The starting design was an antibody Fv that sat along a helical face of its target, a bacterial ParE-like toxin domain protein from a type II toxin-antitoxin system. All structures and binding outcomes described here were computed predictions, and none was measured in an experiment.

Target sequence: MTHRLAQRPAFKRAYKRLHPNQREAVNDAIRTILADPASGEEKKGDLAGVRVFKFDCIHQTFLLAYTRDDALCTLLSLGPHENFYRDLKG

Starting design: VH: QVQLVQSGAEVKKPGASVKVSCKASGYTFTSSFINWMRQAPGQGLEWMGWIYAKPGTTTYADKFQGRVTFTLDTSISTAYMELSRLRSDDTAVYYCARREPGSPVHTLDYWGQGTLVTVSS VL: DVVMTQSPLSLPVTLGQPASISCRSSQSHGSFLEFASFHWYLQKPGQSPQLLIYLVSNRASGVPDRFSGSGSGTDFTLKISRVEAEDVGVYYCMQQDLIRRTFGQGTKLEIK

Modelled complex:
Amino acid sequence: MTHRLAQRPAFKRAYKRLHPNQREAVNDAIRTILADPASGEEKKGDLAGVRVFKFDCIHQTFLLAYTRDDALCTLLSLGPHENFYRDLKG
Amino acid sequence: QVQLVQSGAEVKKPGASVKVSCKASGYTFTSSFINWMRQAPGQGLEWMGWIYAKPGTTTYADKFQGRVTFTLDTSISTAYMELSRLRSDDTAVYYCARREPGSPVHTLDYWGQGTLVTVSS
Amino acid sequence: DVVMTQSPLSLPVTLGQPASISCRSSQSHGSFLEFASFHWYLQKPGQSPQLLIYLVSNRASGVPDRFSGSGSGTDFTLKISRVEAEDVGVYYCMQQDLIRRTFGQGTKLEIK
Repeated sequence: MTHRLAQRPAFKRAYKRLHPNQREAVNDAIRTILADPASGEEKKGDLAGVRVFKFDCIHQTFLLAYTRDDALCTLLSLGPHENFYRDLKG
Repeated sequence: QVQLVQSGAEVKKPGASVKVSCKASGYTFTSSFINWMRQAPGQGLEWMGWIYAKPGTTTYADKFQGRVTFTLDTSISTAYMELSRLRSDDTAVYYCARREPGSPVHTLDYWGQGTLVTVSS
Repeated sequence: DVVMTQSPLSLPVTLGQPASISCRSSQSHGSFLEFASFHWYLQKPGQSPQLLIYLVSNRASGVPDRFSGSGSGTDFTLKISRVEAEDVGVYYCMQQDLIRRTFGQGTKLEIK
């Protein structure tokens, strides 16, 4: 079954700035999220409904924020750990 | 050393099932994908699908949907591929291969030695 | 479904001469092509396939610099600047997206 995937503009911009090796690391993170939607930590409060997946991207910790319902996964934002949550909220 | 060791050759009749094992060693099995491919005599490689070890989630190529099942036994770091309702055109060498997570060399980096399955009437 | 078409399917080459293999991908409905990546594998006689070139142009560990890859979009090329005896085997292109992997038909390289 093919999963539906959507991307917010912030994610698209961050993804396009990556080197090819970083993109493949992010693609692996996306594959993991698609295979196991509960992989990311479920957030509370202002970010209720958002999950954040933490992974290693070429020796740097990256975070990927997403939402998942029935058949749709929406990629919200992507970036290194620093200021990630502040940027996500803003 | 990362190593994938597959079970031995099998001879089957049409309509039977076959289950090929793939035992992994030299890495943390529960955090990787195992892909299955096959190669008919004199033909090219054909991707059959993958299983993700952490939750046991599977994806099958459309051609094999409904006939193939991937399973895992994480206690012995072993993946299995079972193909049912065998036909003579399922005669092939079956390969398992791992996908290394989080590496610049990240596609199918280690392959098993292959398992010949012969289906003859 | 994505189809990968290789050309030629049979490639006899004289030792020391260059070789070139082409691969073209199709796009099918439901593809995650924007996340697609492109690779080359070599299957030497009697061996399992091994990664040769990843992400279009990067040589895998231990692969000599006489191998090079190029391409973009749907058209990709593998080149060997000077063929050696150890280069015999079947070369496969492979495109992967987030879900699926598709191999080309293979190109059998032989020494004349």

Binder residues carry the prefix H: (heavy chain) or L: (light chain), and unprefixed residues belong to the target. Numbering runs sequentially along each chain.

In CDR-L1, L:Phe35 nestled among Leu5, Gln7, Tyr15, Asn27 and Ile30, while L:Leu98 of CDR-L3 covered Asn27, Ile30 and Arg31. On the heavy side, H:Phe33 lay against Arg31, and H:Trp50, H:Tyr52 and H:Thr57 gathered around Ala35. H:Arg99 formed a salt bridge with Asp28, but both it and L:Arg101 placed positive charge near the target's own Arg31.

Trial 1 made H:F33S, which was predicted to bind far worse than the start. The phenyl ring in CDR-H1 had rested on Arg31, and with serine the complex could no longer be placed reliably. An aromatic face offers arginine a broad surface to lie on, which serine was probably too small to replace.

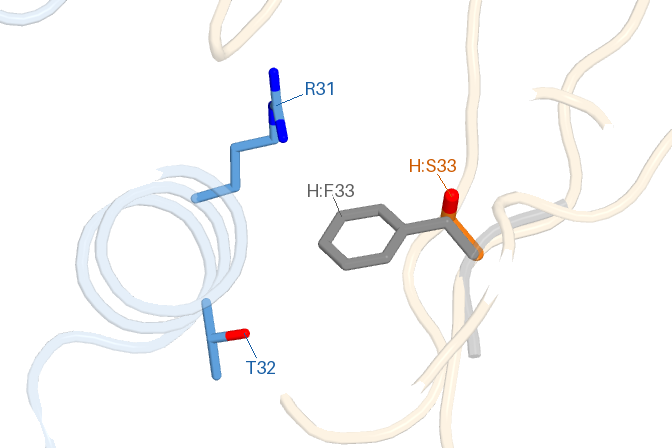
H:F33S beside target Arg31 and Thr32, with the old side chain in gray, the new one in orange and target residues in blue. Throughout, dashed lines are the polar contacts of just the one model drawn; the description keeps to bonds found in a majority of the models.

Trial 2 combined L:E34K, L:F35N and L:Q96Y, for a large predicted loss. L:Glu34 had hydrogen-bonded to Gln7, L:Gln96 to Glu24, and L:Phe35 had filled the patch around Tyr15 and Ile30. No dependable binding arrangement emerged. Trading that ring for a small polar amide was a plausible cause, although the three mutations were not separated.

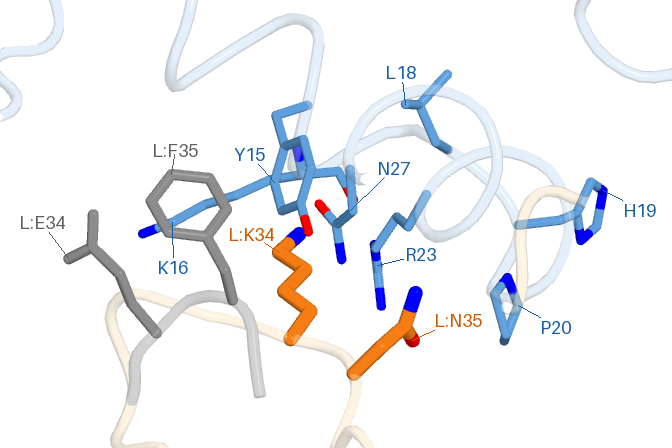
L:F35N and L:E34K overlaid on the starting pose, near target Tyr15, Lys16, Arg23 and Asn27.

In trial 3, H:Y52D with L:S37N gave a much poorer predicted binder. The tyrosine had leaned on Ala35 and the serine had hydrogen-bonded to Glu24, but the variant's position was uncertain. A carboxylate is a poor partner for alanine's methyl group, and asparagine may not have fitted where serine did, so either could have contributed.

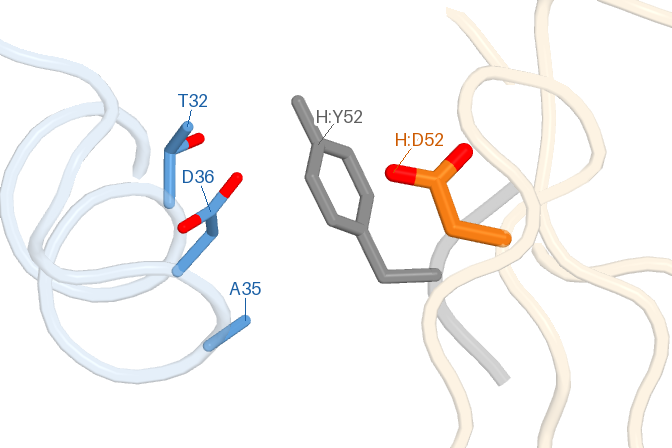
H:Y52D with target Thr32, Ala35 and Asp36.

Trial 4, L:L98Y, was expected to reduce affinity sharply. Leucine had touched Asn27, Ile30 and Arg31, with a backbone hydrogen bond to the last. The tyrosine variant had no well-defined pose, suggesting that a long, rigid ring did not fit against this part of the helix.

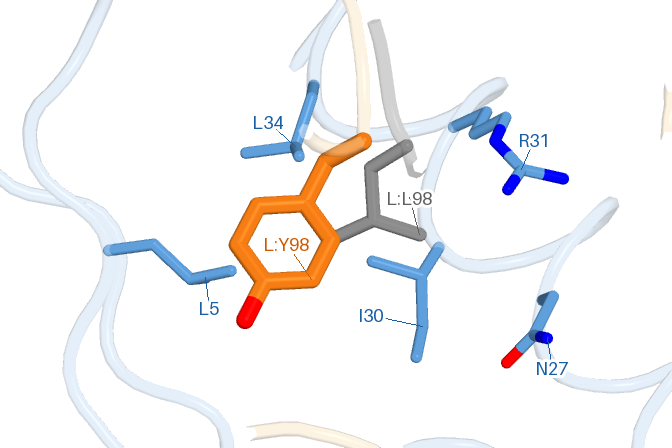
L:L98Y among target Leu5, Asn27, Ile30, Arg31 and Leu34.

Trial 5 introduced L:F32Y and was predicted to bind better. Both rings lay against Leu5, so the mutation preserved the packing while adding a hydroxyl beside a target strand. No new contact at this position explained the gain. The variant became the parent, meaning the best design so far, on which further mutations were made.

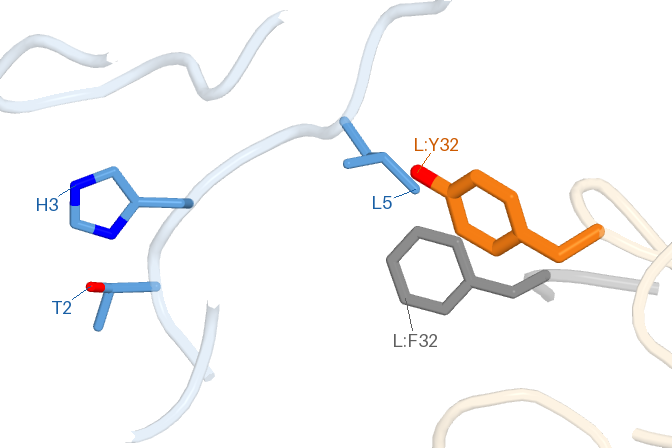
L:F32Y next to target Thr2, His3 and Leu5.

Trial 6 brought together L:F35I, L:S37T and L:I99T, a set expected to hurt binding badly. In the parent, L:Phe35 occupied its broad patch and L:Ser37 bonded to Glu24, while L:Ile99 had no lasting contact. The variant could not be positioned with confidence. Isoleucine is hydrophobic too, but its branched shape may have been a poor substitute for a flat ring.

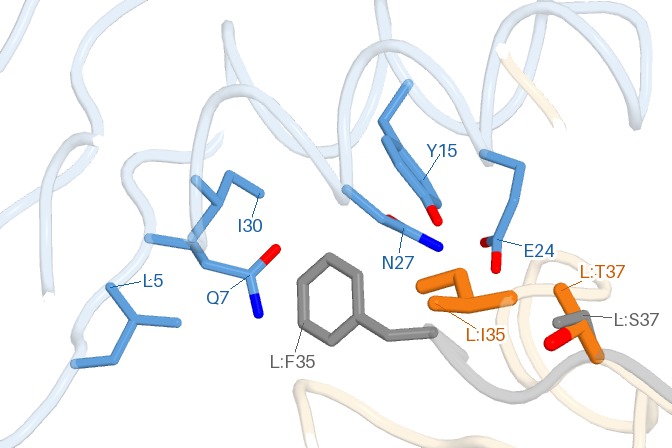
L:F35I and L:S37T overlaid on the parent's pose, with target Leu5, Gln7, Tyr15, Glu24, Asn27 and Ile30.

Trial 7 made H:G102H, H:H106Q and L:F35M, and the predicted loss was large. H:Gly102 had only grazed Asp28, whereas H:His106 had lain against Asn21, Glu24 and Ala25. The modelled complex was too uncertain to show new contacts. Flexible methionine may have filled the L:Phe35 site poorly, though the CDR-H3 mutations could also have been responsible.

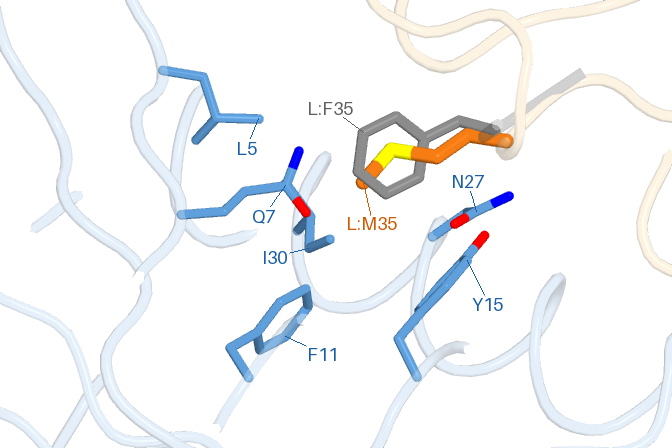
L:F35M amid target Leu5, Gln7, Phe11, Tyr15, Asn27 and Ile30.

Trial 8, H:G102Y, left predicted binding about the same. Where glycine had scarcely reached Asp28, tyrosine packed against Asp28, Ala29 and Phe55 and made a backbone hydrogen bond to Asp28. L:Tyr32 also gained a hydrogen bond to the Leu5 backbone. Extra contacts thus did not guarantee a better design, and the mutation was not kept.

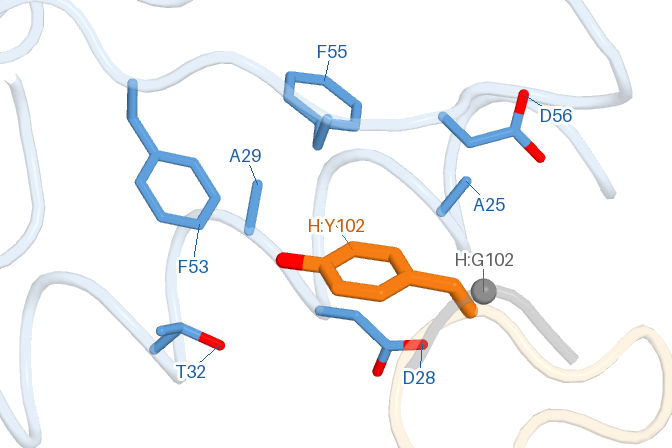
H:G102Y with nearby target residues, including Asp28, Ala29 and Phe55.

Trial 9 tested the framework mutation L:Y54F, with no appreciable change in expected affinity. Tyrosine had brushed Asn21, and phenylalanine made no persistent contact. The hydroxyl apparently mattered little at this edge of the interface, and the parent was retained.

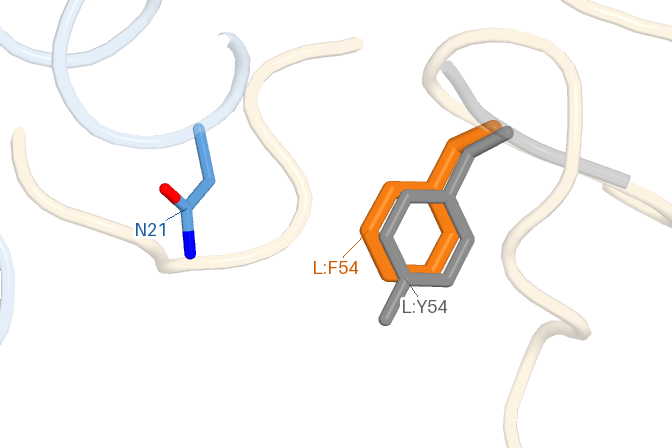
L:Y54F near target Asn21.

In trial 10, L:L98D was predicted to bind far worse. The parent's leucine sat on Asn27 and Ile30, and the aspartate variant found no convincing pose. Burying a charge against Ile30 would probably be costly. Together with the tyrosine result, this suggested a need for a nonpolar side chain of moderate size.

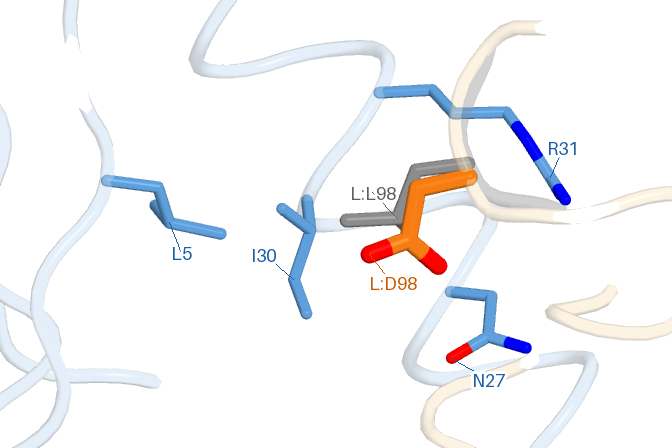
L:L98D overlaid on the parent's pose, with target Leu5, Asn27, Ile30 and Arg31.

Trial 11 paired H:F33Y with L:I99T and was predicted to bind about as well as the parent. The new tyrosine kept phenylalanine's contact with Arg31 but not with Ala35, and neither residue at L:99 engaged the target steadily. H:Tyr52 and H:Pro55 lost their packing, while L:Tyr32 bonded to the Leu5 backbone and L:Ser37 settled against Glu24. Another aromatic ring seemed acceptable at H:33, but neither mutation was carried forward.

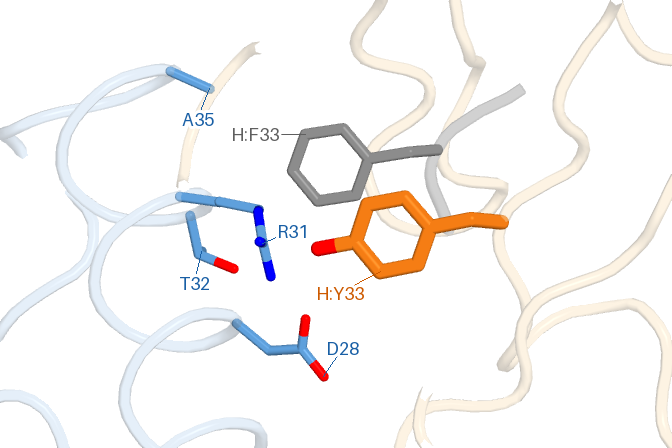
H:F33Y facing target Asp28, Arg31, Thr32 and Ala35.

Trial 12, H:F33N, produced a poorer predicted binder. Asparagine held neither Arg31 nor Ala35, and although L:Arg101 no longer sat close to Arg31, that relief evidently did not compensate. Across serine, tyrosine and asparagine, the simplest reading was that H:33 needed a ring.

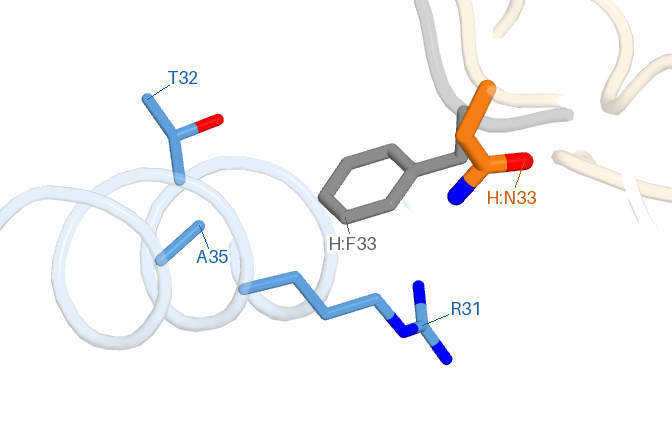
H:F33N with target Arg31, Thr32 and Ala35.

Trial 13 combined H:K54Y, H:R99K and L:R101Y, which together were expected to enhance affinity. At H:54, tyrosine only skimmed Asp36, as lysine had. H:Lys99 kept the salt bridge to Asp28 and remained near Arg31. L:Tyr101 made no stable contact, but it removed a positive charge from beside Arg31. Elsewhere, L:Gln96 gained packing on Arg31 and L:Tyr32 bonded to the Leu5 backbone, while H:His106 and L:Leu55 lost some packing. Reduced repulsion was a reasonable explanation, though no mutation was tested alone. All three passed into the new parent.

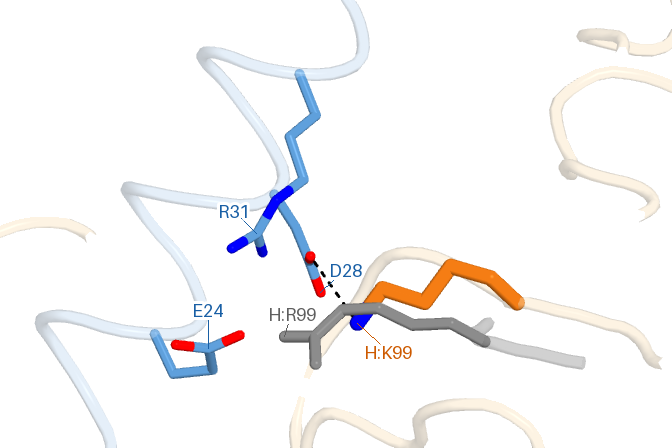
H:R99K beside target Glu24, Asp28 and Arg31.

Trial 14 made H:K99S, H:V105I and L:S37T, for a steep predicted loss. Serine gave up the salt bridge to Asp28, and threonine exchanged the hydrogen bond to Glu24 for glancing contact with Glu24 and Asn27. H:105 had no steady partner before or after. Contacts from H:Pro101 to Asp28 and from L:Glu34 to Tyr15 also disappeared. Any benefit from removing charge near Arg31 was probably outweighed by the loosened hold on the two acidic residues.

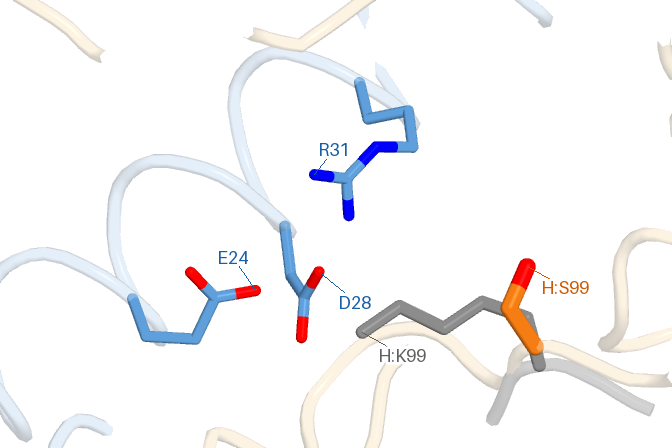
H:K99S with target Glu24, Asp28 and Arg31.

In trial 15, H:Y52W, L:F35I and L:N58S yielded a far poorer predicted binder. L:Phe35 had reached Leu5, Gln7, Phe11, Tyr15, Asn27 and Ile30, whereas isoleucine met only Tyr15 and Arg23. Its neighbour L:Glu34 lost hydrogen bonds to Gln7 and Tyr15, although L:Leu98 gained a backbone bond to Arg31. Tryptophan shifted the H:52 contacts from Thr32, Ala35 and Asp36 to Leu34 and Ala35, and L:58 stayed out of the interface. The vacated phenylalanine site was the likeliest cause, though it was not isolated.

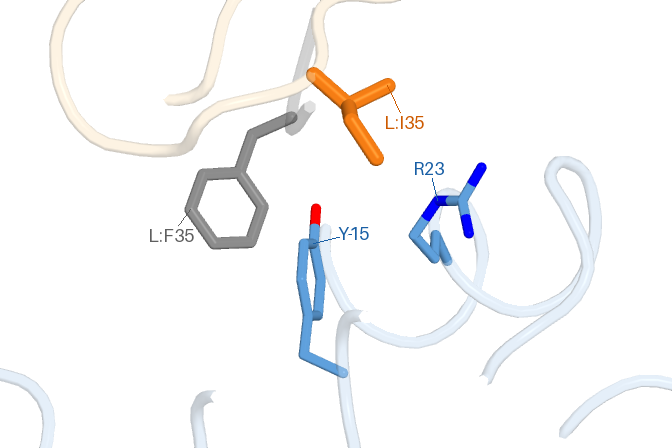
L:F35I near target Tyr15 and Arg23, with the parent overlaid on the variant's pose.

Trial 16 introduced L:S31R, L:Q96Y and L:D97L, which were expected to reduce affinity greatly. L:Ser31 had no regular partner, but L:Gln96 had rested on Arg31 and L:Asp97 had made a backbone hydrogen bond to it. The variant's placement was unreliable. Added bulk in CDR-L3, or a more positive binder facing Arg31, may have been to blame.

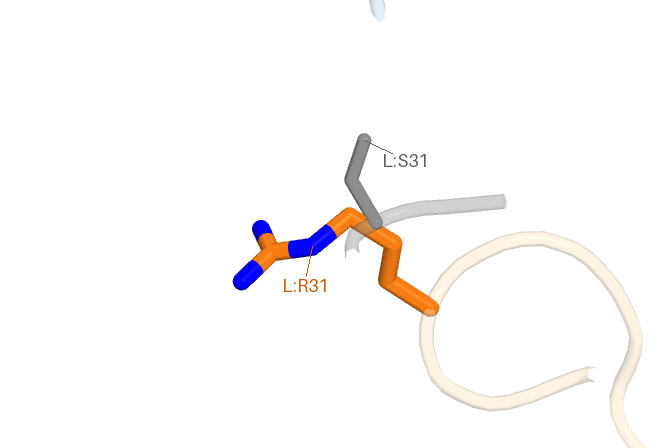
L:S31R overlaid on the parent's pose, with no target residue close enough to draw.

Trial 17, H:E100V, was a predicted gain. Glutamate and valine both made only marginal contact with Asp28, while L:Gln96 acquired a backbone hydrogen bond to Arg31. Direct packing therefore explained little. Removing a negative charge near Asp28 may have helped, or valine may have steadied CDR-H3. This variant became the parent.

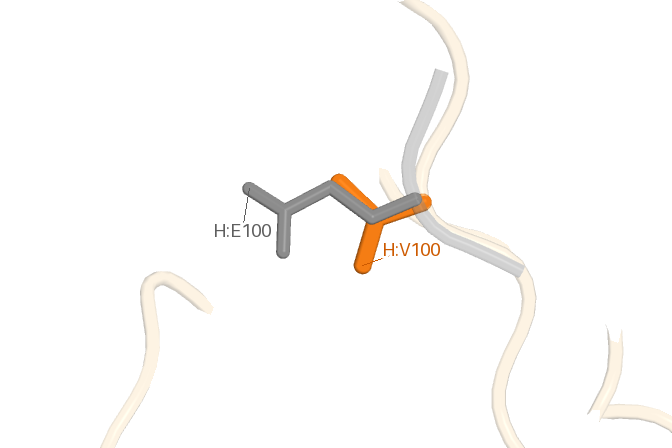
H:E100V, with no target residue near enough to be shown.

Trial 18 paired H:P55V with H:K99Y and was predicted to bind better. Valine lay against Asp36 just as proline had. Lysine had bridged to Asp28 at the price of a like charge beside Arg31, whereas tyrosine packed against both residues and hydrogen-bonded to each. H:His106 gained packing on Glu24 and Asp28 and a hydrogen bond to Asp28. In exchange, L:Ser37 lost its bond to Glu24, and L:Phe35 and L:Gln96 lost backbone bonds to Arg31. A neutral ring with a hydroxyl plausibly suited the adjacent opposite charges, though valine's share was unknown. Both mutations were kept.

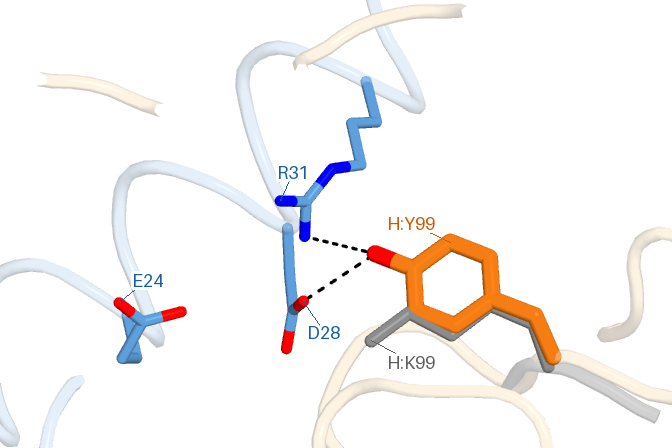
H:K99Y alongside target Glu24, Asp28 and Arg31.

The design from trial 18 was the best overall, with a confidently modelled interface and far better predicted binding than the start. It carried H:K54Y, H:P55V, H:R99Y (by way of lysine), H:E100V, L:F32Y and L:R101Y.

Final design: VH: QVQLVQSGAEVKKPGASVKVSCKASGYTFTSSFINWMRQAPGQGLEWMGWIYAYVGTTTYADKFQGRVTFTLDTSISTAYMELSRLRSDDTAVYYCARYVPGSPVHTLDYWGQGTLVTVSS VL: DVVMTQSPLSLPVTLGQPASISCRSSQSHGSYLEFASFHWYLQKPGQSPQLLIYLVSNRASGVPDRFSGSGSGTDFTLKISRVEAEDVGVYYCMQQDLIRYTFGQGTKLEIK

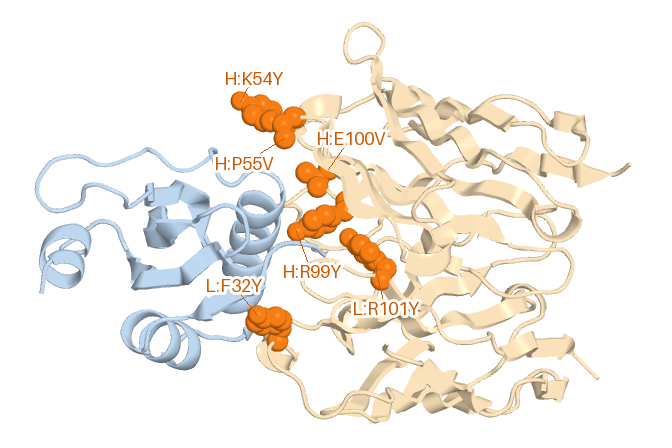
The whole final complex, with the target in pale blue, the binder in pale orange and side chains that differ from the start as orange spheres.

On the light chain, the predictions favored phenylalanine at L:35, spanning the patch formed by Leu5, Gln7, Phe11, Tyr15, Asn27 and Ile30. Every variant that replaced it was a large predicted loss, although each carried other mutations too. Beside it, tyrosine was preferred at L:32 against Leu5, and L:Glu34 supplied hydrogen bonds to Gln7 and Tyr15. At L:98, a medium-sized aliphatic leucine suited Ile30 and Leu34.

On the heavy chain, the predictions favored an aromatic ring at H:33, with H:Trp50, H:Tyr52 and H:Thr57 retained around Ala35. They also favored a side chain at H:99 able to reach and bond to Asp28, with the best design using tyrosine to engage Arg31 as well, and valine over glutamate at H:100. The choices they argued against were small polar residues at H:33, loss of the ring at L:35, a bulky ring or an acid at L:98 and, more tentatively, positive charge crowded around Arg31.